A binder for this site on citrate lyase holo-[acyl-carrier protein] synthase from Oenococcus had to meet a mixed surface, where hydrophobic side chains lay among polar loop residues and long, flexible lysines and arginines. Covering such a surface means shielding its greasy parts without stranding the polar groups next to them. All structures and outcomes here were computed, and none was checked by experiment.

Target sequence: MIMENIFSSGEKQQIADVLANKDDRAALQKQILEKHPEDCLLAVKLNIPGPIKNNSRLKSLFEKGIDQLEKELKLSNFKIIAVKSWDKGTGCENFYLIKNTAANVKKTAVSFEDKNDLGRLFDADVLTNKKGIISSLSRKQLKQNGRKCLICQRPAKECARSRRHTIKELQDRISEIYEESFQ

Starting minibinder, 64 residues: DFEEKLLGFSESALEDFVNFLYKTGKYKELNLTKEEEKLFIRLYRSFKKDFGDDDLEEFFKELK

Predicted starting complex, target first:
């Protein structure tokens, strides 16, 4: 099979589109957790570089990772109260309202993210309502290692801060993961 | 251009990049134009809405 660049189609996003979607996400997260202050919210999206954030192949890749995540959630016996899904130009996103501790849900989220190359493409964020303040639980708070770079063994933060890899290199790596995920 | 470079990051990487540069003051070393600085501050304010205990904890570690 000829390797294809999966970012070759779709509508280019701008920073304004990313910011508007981020505001929408924050509003949704707040709305849910104000109604359910004793629960936690698992917010899941692809965490990919470049202006193309969604197309048919990226949606298929997202759905493949979601199947993997939901298998992990079932194995952990989490009580999922509600699920909401977005499909926008800024990407696909799923939100899971879970009746469990943020620590337990975050451990599963980290396990999913670190399990294989497909999981490493995702951002599986865990949020709670702490006395009216919506906050995310970090890997550091669970004393877990930070995310690794998609291309090298360095911490992802180090590669991003130094801009070690080009968008093209990152997109090529993601296209390889796509091919591997679908044979 | 600066906006194109920002789009080169994934959202998670952009958040980390913007927070790191703002909180350490290093964004001043980027020689940003006035318009680029306005955009940078808007990004920081947007990502700040998602700040939780983790951000405060990291900030305090940098001060110690």
């Amino acid at each position: 099979m000829i390797m294809e660049n999966i970012f070759s189609s779709g509508e280019k996003q701008q920073i304004a589109d990313v910011l508007a979607n981020k505001d929408d996400r924050a509003a949704l997260q707040k709305q849910i957790l104000e109604k359910h202050p004793e629960d936690c919210l698992l917010a899941v999206k692809l965490n990919i570089p470049g202006p193309i954030k969604n197309n048919s192949r990226l949606k298929s890749l997202f759905e493949k990772g979601i199947d993997q995540l939901e298998k992990e959630l079932k194995l952990s016996n989490f009580k999922i109260i509600a699920v909401k899904s977005w499909d926008k130009g800024t990407g696909c996103e799923n939100f899971y309202l879970i009746k469990n501790t943020a620590a337990n849900v975050k451990k599963t989220a980290v396990s999913f993210e670190d399990k294989n190359d497909l999981g490493r493409l995702f951002d599986a964020d865990v949020l709670t309502n702490k006395k009216g303040i919506i906050s995310s639980l970090s890997r550091k708070q669970l004393k877990q290692n930070g995310r690794k770079c998609l291309i090298c063994q360095r911490p992802a933060k180090e590669c991003a801060r130094s801009r070690r890899h080009t968008i093209k290199e990152l997109q090529d790596r993601i296209s390889e993961i796509y091919e591997e995920s679908f044979q | 251009d600066f906006e194109e470079k920002l789009l080169g990051f994934s959202e998670s990487a952009l958040e980390d990049f913007v927070n790191f540069l703002y909180k350490t003051g290093k964004y001043k070393e980027l020689n940003l134009t006035k318009e680029e600085e306005k955009l940078f501050i808007r990004l920081y304010r947007s990502f700040k809405k998602d700040f939780g205990d983790d951000d405060l904890e990291e900030f305090f570690k940098e001060l110690k």

Each step mutated the incumbent, the best design up to that point.

## Step 1: S10V

S10V was predicted to weaken binding. In the loop after the binder's first helix, S10 had rested against target N47 and I48 and hydrogen-bonded to N47. Valine kept the packing and reached target P49, but had no hydroxyl for the bond, and the backbone of binder S12 also let go of N47. The extra packing apparently did not repay these polar losses, and serine stayed.

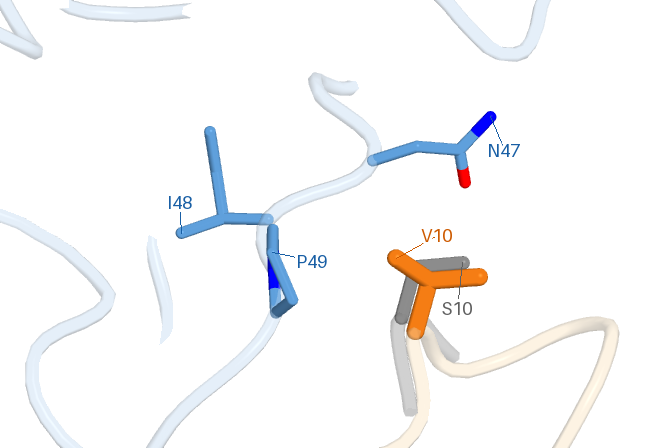
S10V, with the old side chain in gray, the new one in orange, and target N47, I48 and P49 in blue. In every panel, a dashed line is a polar contact in that particular model; some don't hold up in repeat predictions, and the text doesn't count them.

## Step 2: G8F/S10I/F51L

The modelled interaction of the G8F/S10I/F51L variant lost a great deal of strength against the incumbent. Binder G8, in helix 1, had grazed target P49, G50 and I167, S10 had bonded to target N47, and loop residue F51 had no stable partner. The variant could not be placed reliably on the target and was dropped. Crowding by the larger residues at 8 and 10 was plausible, but no single mutation could be blamed.

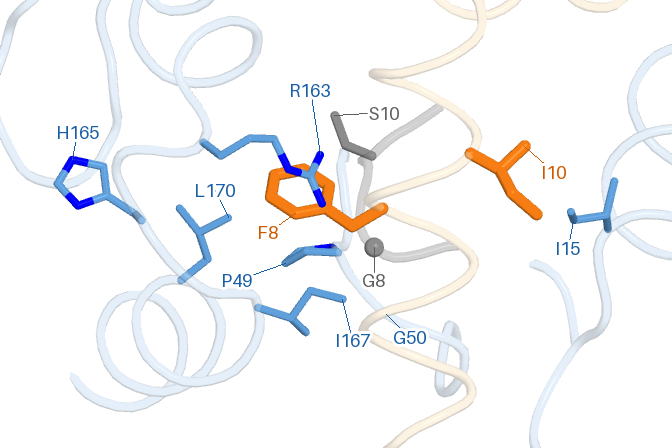
G8F and S10I, with target residues including P49, G50, R163 and I167.

## Step 3: E3A

E3A likely made a better binder than the incumbent. The helix 1 glutamate had lain against target I15 and hydrogen-bonded to its backbone, whereas alanine hardly reached it. Binder L6 also left I15, but L39 and L43 of helix 4 settled onto it, and binder D54 gained a backbone hydrogen bond with target K140. Removing a charged group may have let the leucines cover this hydrophobic spot. E3A was carried forward.

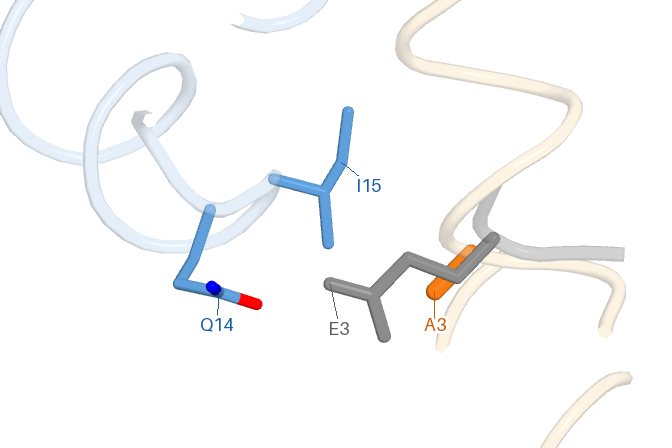
E3A, with target Q14 and I15.

## Step 4: E62D

With E62D, predicted target engagement was comparable to the incumbent's. E62, in binder helix 5, had packed and formed a salt bridge with target R161. The shorter aspartate did neither and sat near the like charge of target E158, while binder F59 also lost R161. These contacts suggested a penalty and did not explain the even result. Glutamate was retained.

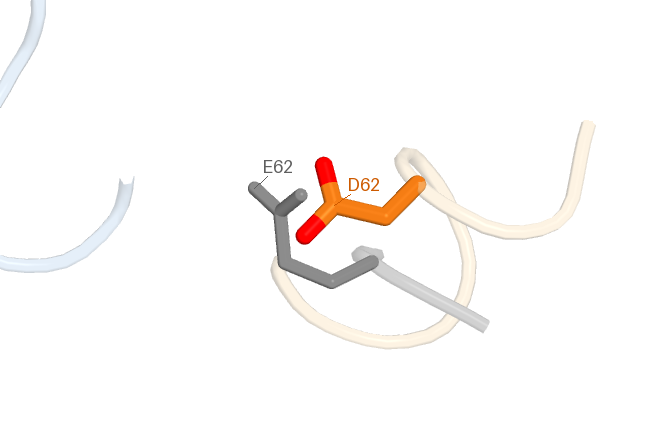
E62D, with the old binder laid onto the new pose.

## Step 5: L43N

L43N greatly weakened predicted binding. The helix 4 leucine had covered target I15 and L19, but asparagine found no lasting contact. The pose shifted: binder L6, L14 and E15 met target I15, V18 and K22 respectively, while binder S10 left target I48, D16 lost its salt bridge to target R161, and S46 its backbone bond to target K22. A polar amide probably could not replace leucine as a hydrophobic anchor, so L43 stayed.

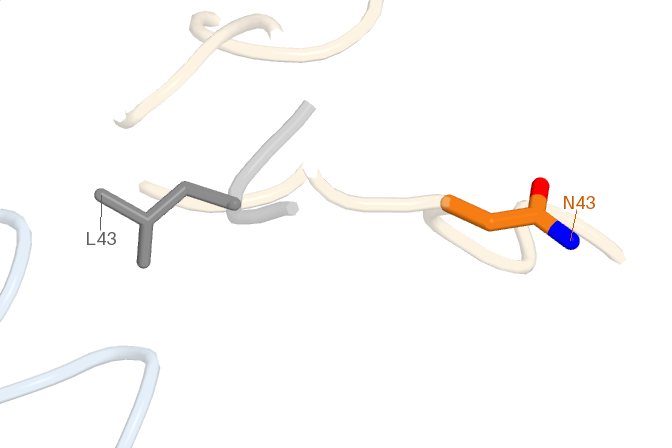
L43N, with the old binder superimposed on the new pose.

## Step 6: F51Y

The F51Y variant kept about the same modelled binding strength as the incumbent. Neither ring at this binder loop position touched the target consistently, so the added hydroxyl presumably had little to act on. The backbone bond between binder D54 and target K140 disappeared at no evident cost. The mutation was not adopted.

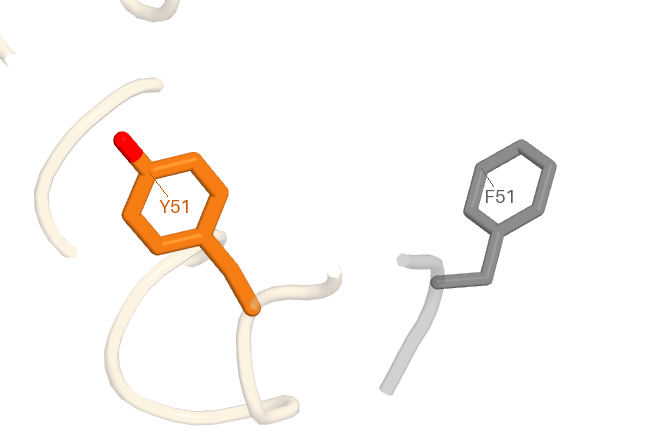
F51Y, with the old binder overlaid on the new pose.

## Step 7: G8Q/S10T/F59Y

G8Q/S10T/F59Y likely gave a better binder than the incumbent. Where glycine had only brushed the surface, binder Q8 hydrogen-bonded to target R163 and lay against I167. Binder T10 lost serine's bond to target N47 but extended its packing to P49, and binder S12 gained a hydrogen bond to N47. In helix 5, Y59 leaned on target R161 as phenylalanine had. Binder L6 and R42 also picked up target I15 and L19, respectively.

Unlike the valine variant, this one replaced the lost bond to N47, which may have helped, though the credit could not be divided. All three mutations were carried forward.

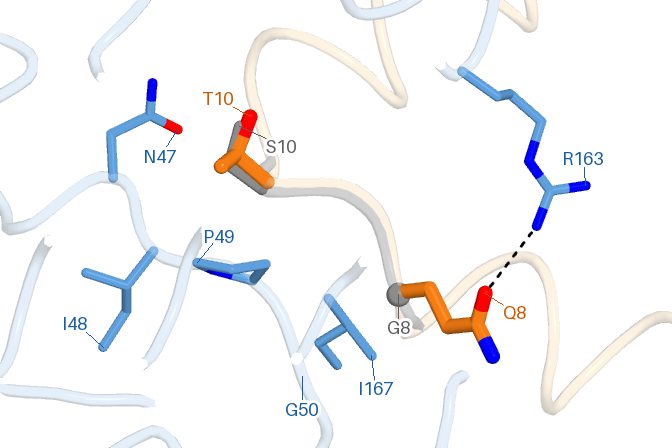
S10T and G8Q, with target N47, I48, P49, G50, R163 and I167.

## Step 8: L14V/D16E/Y59D

With L14V/D16E/Y59D, predicted engagement fell far below the incumbent's. In binder helix 2, V14 gave up leucine's faint contact with target I15, and E16 kept the salt bridge to target R161 but not that to K157. Binder D59 lost the ring's packing against R161. Elsewhere, binder L6, E11 and S46 lost contacts with target I15, K45 and K22, respectively, although A3 gained I15. The damage was spread out and could not be assigned to one mutation. None was kept.

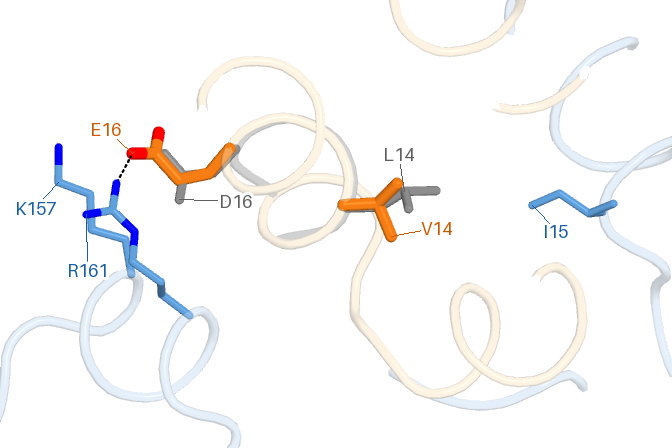
D16E and L14V, with target I15, K157 and R161.

## Step 9: L7I

L7I was predicted to strengthen binding. The helix 1 leucine had nestled against target Q14, I15 and P51. Isoleucine kept these neighbors, added Q13, and exchanged a backbone hydrogen bond with target G50 for one with K53. The backbone of binder F9 also bonded to K53, binder L14 closed onto target I15, and binder E62 formed a salt bridge with target R163, though S12 lost its recently gained bond to target N47. Branching nearer the backbone may have seated the helix more snugly. L7I joined the incumbent.

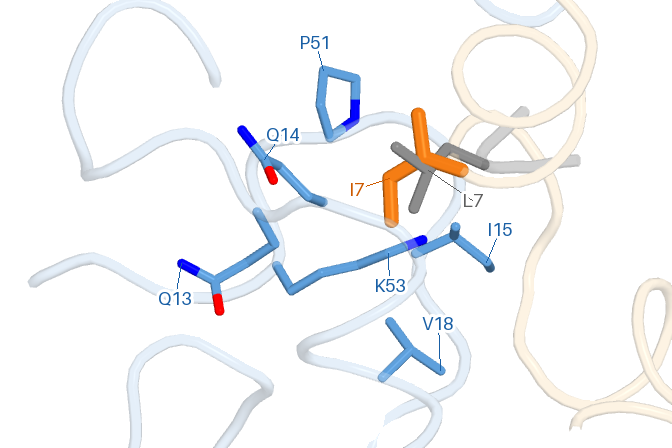
L7I, with target Q13, Q14, I15, V18, P51 and K53.

## Step 10: L6Y

The L6Y variant's computed interaction lost strength against the incumbent. Tyrosine in helix 1 still touched target I15, but binder I7, L14 and L39 all lost that residue, suggesting that the ring had displaced its aliphatic neighbors. New contacts from binder S12 to target N47 and binder F20 to target R161 did not compensate, and leucine remained.

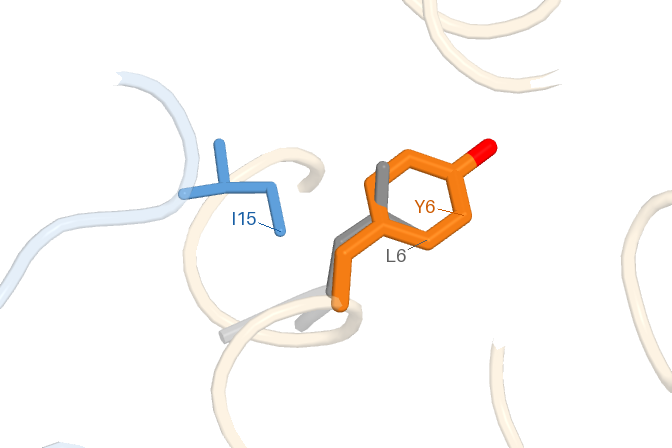
L6Y, with target I15.

## Step 11: F47L

F47L likely made a poorer binder than the incumbent. The helix 4 phenylalanine had lain against target K22, whose long hydrocarbon stem suits an aromatic face, while leucine held no stable contact. Binder E11 took up K22 through packing and a salt bridge, but binder S46 lost its hydrogen bonds to target K22 and D23. The ring probably helped hold this part of the helix in place, and it was retained.

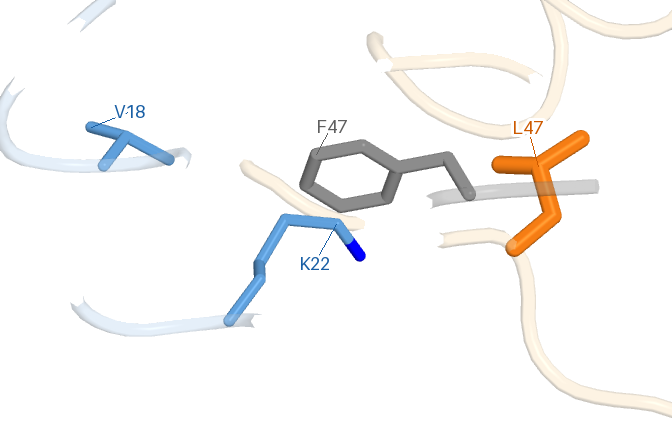
F47L, with target V18 and K22.

## Step 12: D54W

D54W left modelled engagement comparable to the incumbent's. The aspartate, in a binder loop, had only skimmed target K157, and tryptophan found no steady partner. A large hydrophobic group apparently offered nothing without a surface to cover, and it was not adopted.

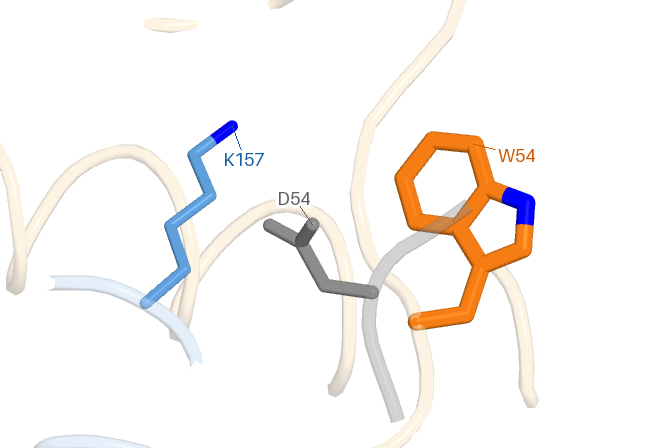
D54W, with target K157.

## Step 13: L43M/L56Y/E62Y

L43M/L56Y/E62Y weakened predicted binding. Each new residue kept its predecessor's packing: M43 with target I15 and L19, loop residue Y56 with target R161, and Y62 with target R163. Tyrosine could not, however, preserve the salt bridge to R163. Binder L14 left target I15, and binder E11 moved its packing from target K45 to V18. A hydrogen bond from binder S12 to target N47 and a salt bridge from binder R42 to target D23 were evidently not enough in return, and the set was dropped.

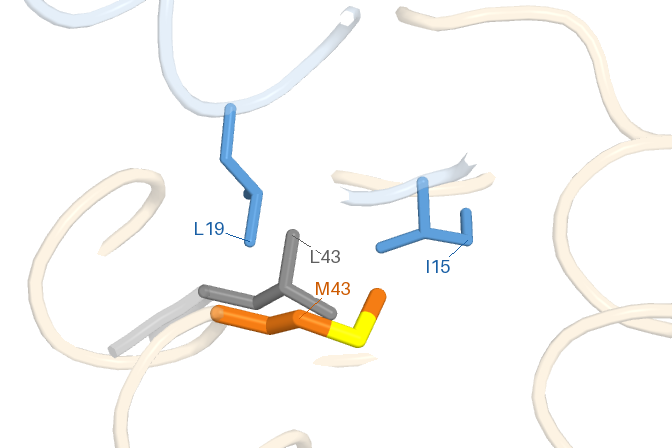
L43M, with target I15 and L19.

## Step 14: E11R

The E11R variant's modelled interaction was far weaker than the incumbent's. Arginine in helix 2 preserved the packing against target K45 and the backbone bond to N47, and binder S12 gained a bond to N47. What vanished was the salt bridge to target R25. Reversing the charge beside R25 and K45 probably turned attraction into repulsion. E11 stayed.

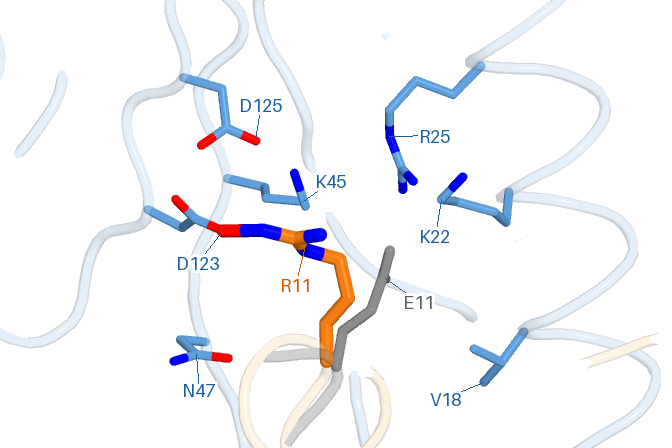
E11R, with target residues including K22, R25, K45 and N47.

## Step 15: L56Y

L56Y alone gave a binder likely on par with the incumbent. Tyrosine rested on target R161 as leucine had, while binder S12 gained a bond to target N47 and binder R42 lost target L19. This suggested that the decline in step 13 came from L43M, E62Y or the combination. L56Y was not kept.

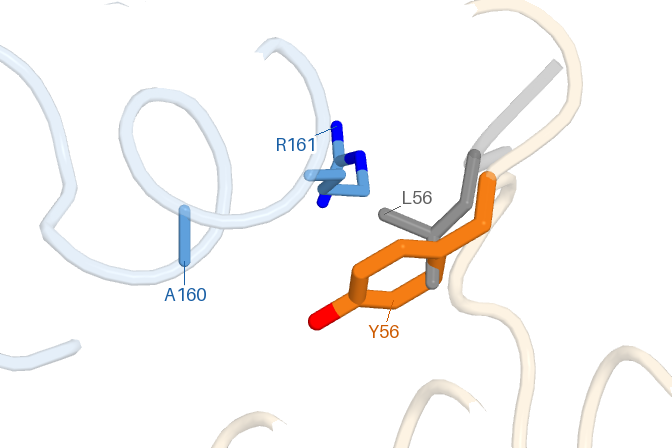
L56Y, with target A160 and R161.

## The resulting design

The best design was the step 9 variant, E3A/L7I/G8Q/S10T/F59Y. It had a confidently modelled interface and was predicted to bind far better than the start.

Final sequence: DFAEKLIQFTESALEDFVNFLYKTGKYKELNLTKEEEKLFIRLYRSFKKDFGDDDLEEYFKELK

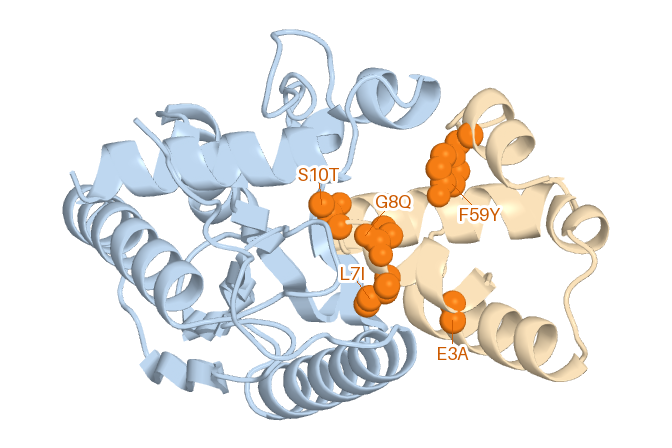
The whole final complex, with the target in pale blue, the binder in pale orange, and side chains that differ from the start as orange spheres.

The predictions favored an aliphatic cluster over target I15 and L19, built from binder L6, I7, L14, L39 and L43, with alanine preferred to glutamate at position 3. They also favored an acidic residue at 11 facing target R25 and an aromatic ring at 47 against target K22. Along the target loop from N47 to K53, binder residues 7 to 12 supplied backbone hydrogen bonds and close packing, although Q8 and T10 were supported only jointly with Y59. Binder L56, Y59 and E62 covered target R161 and R163, where single mutations at 56 and 62 were tolerated.

The predictions argued against a polar residue at 43, a positive charge at 11, a bulky ring at 6, leucine at 47 and valine at 10. The aromatic substitutions at loop positions 51 and 54, which found no steady hold on the target, brought no expected gain.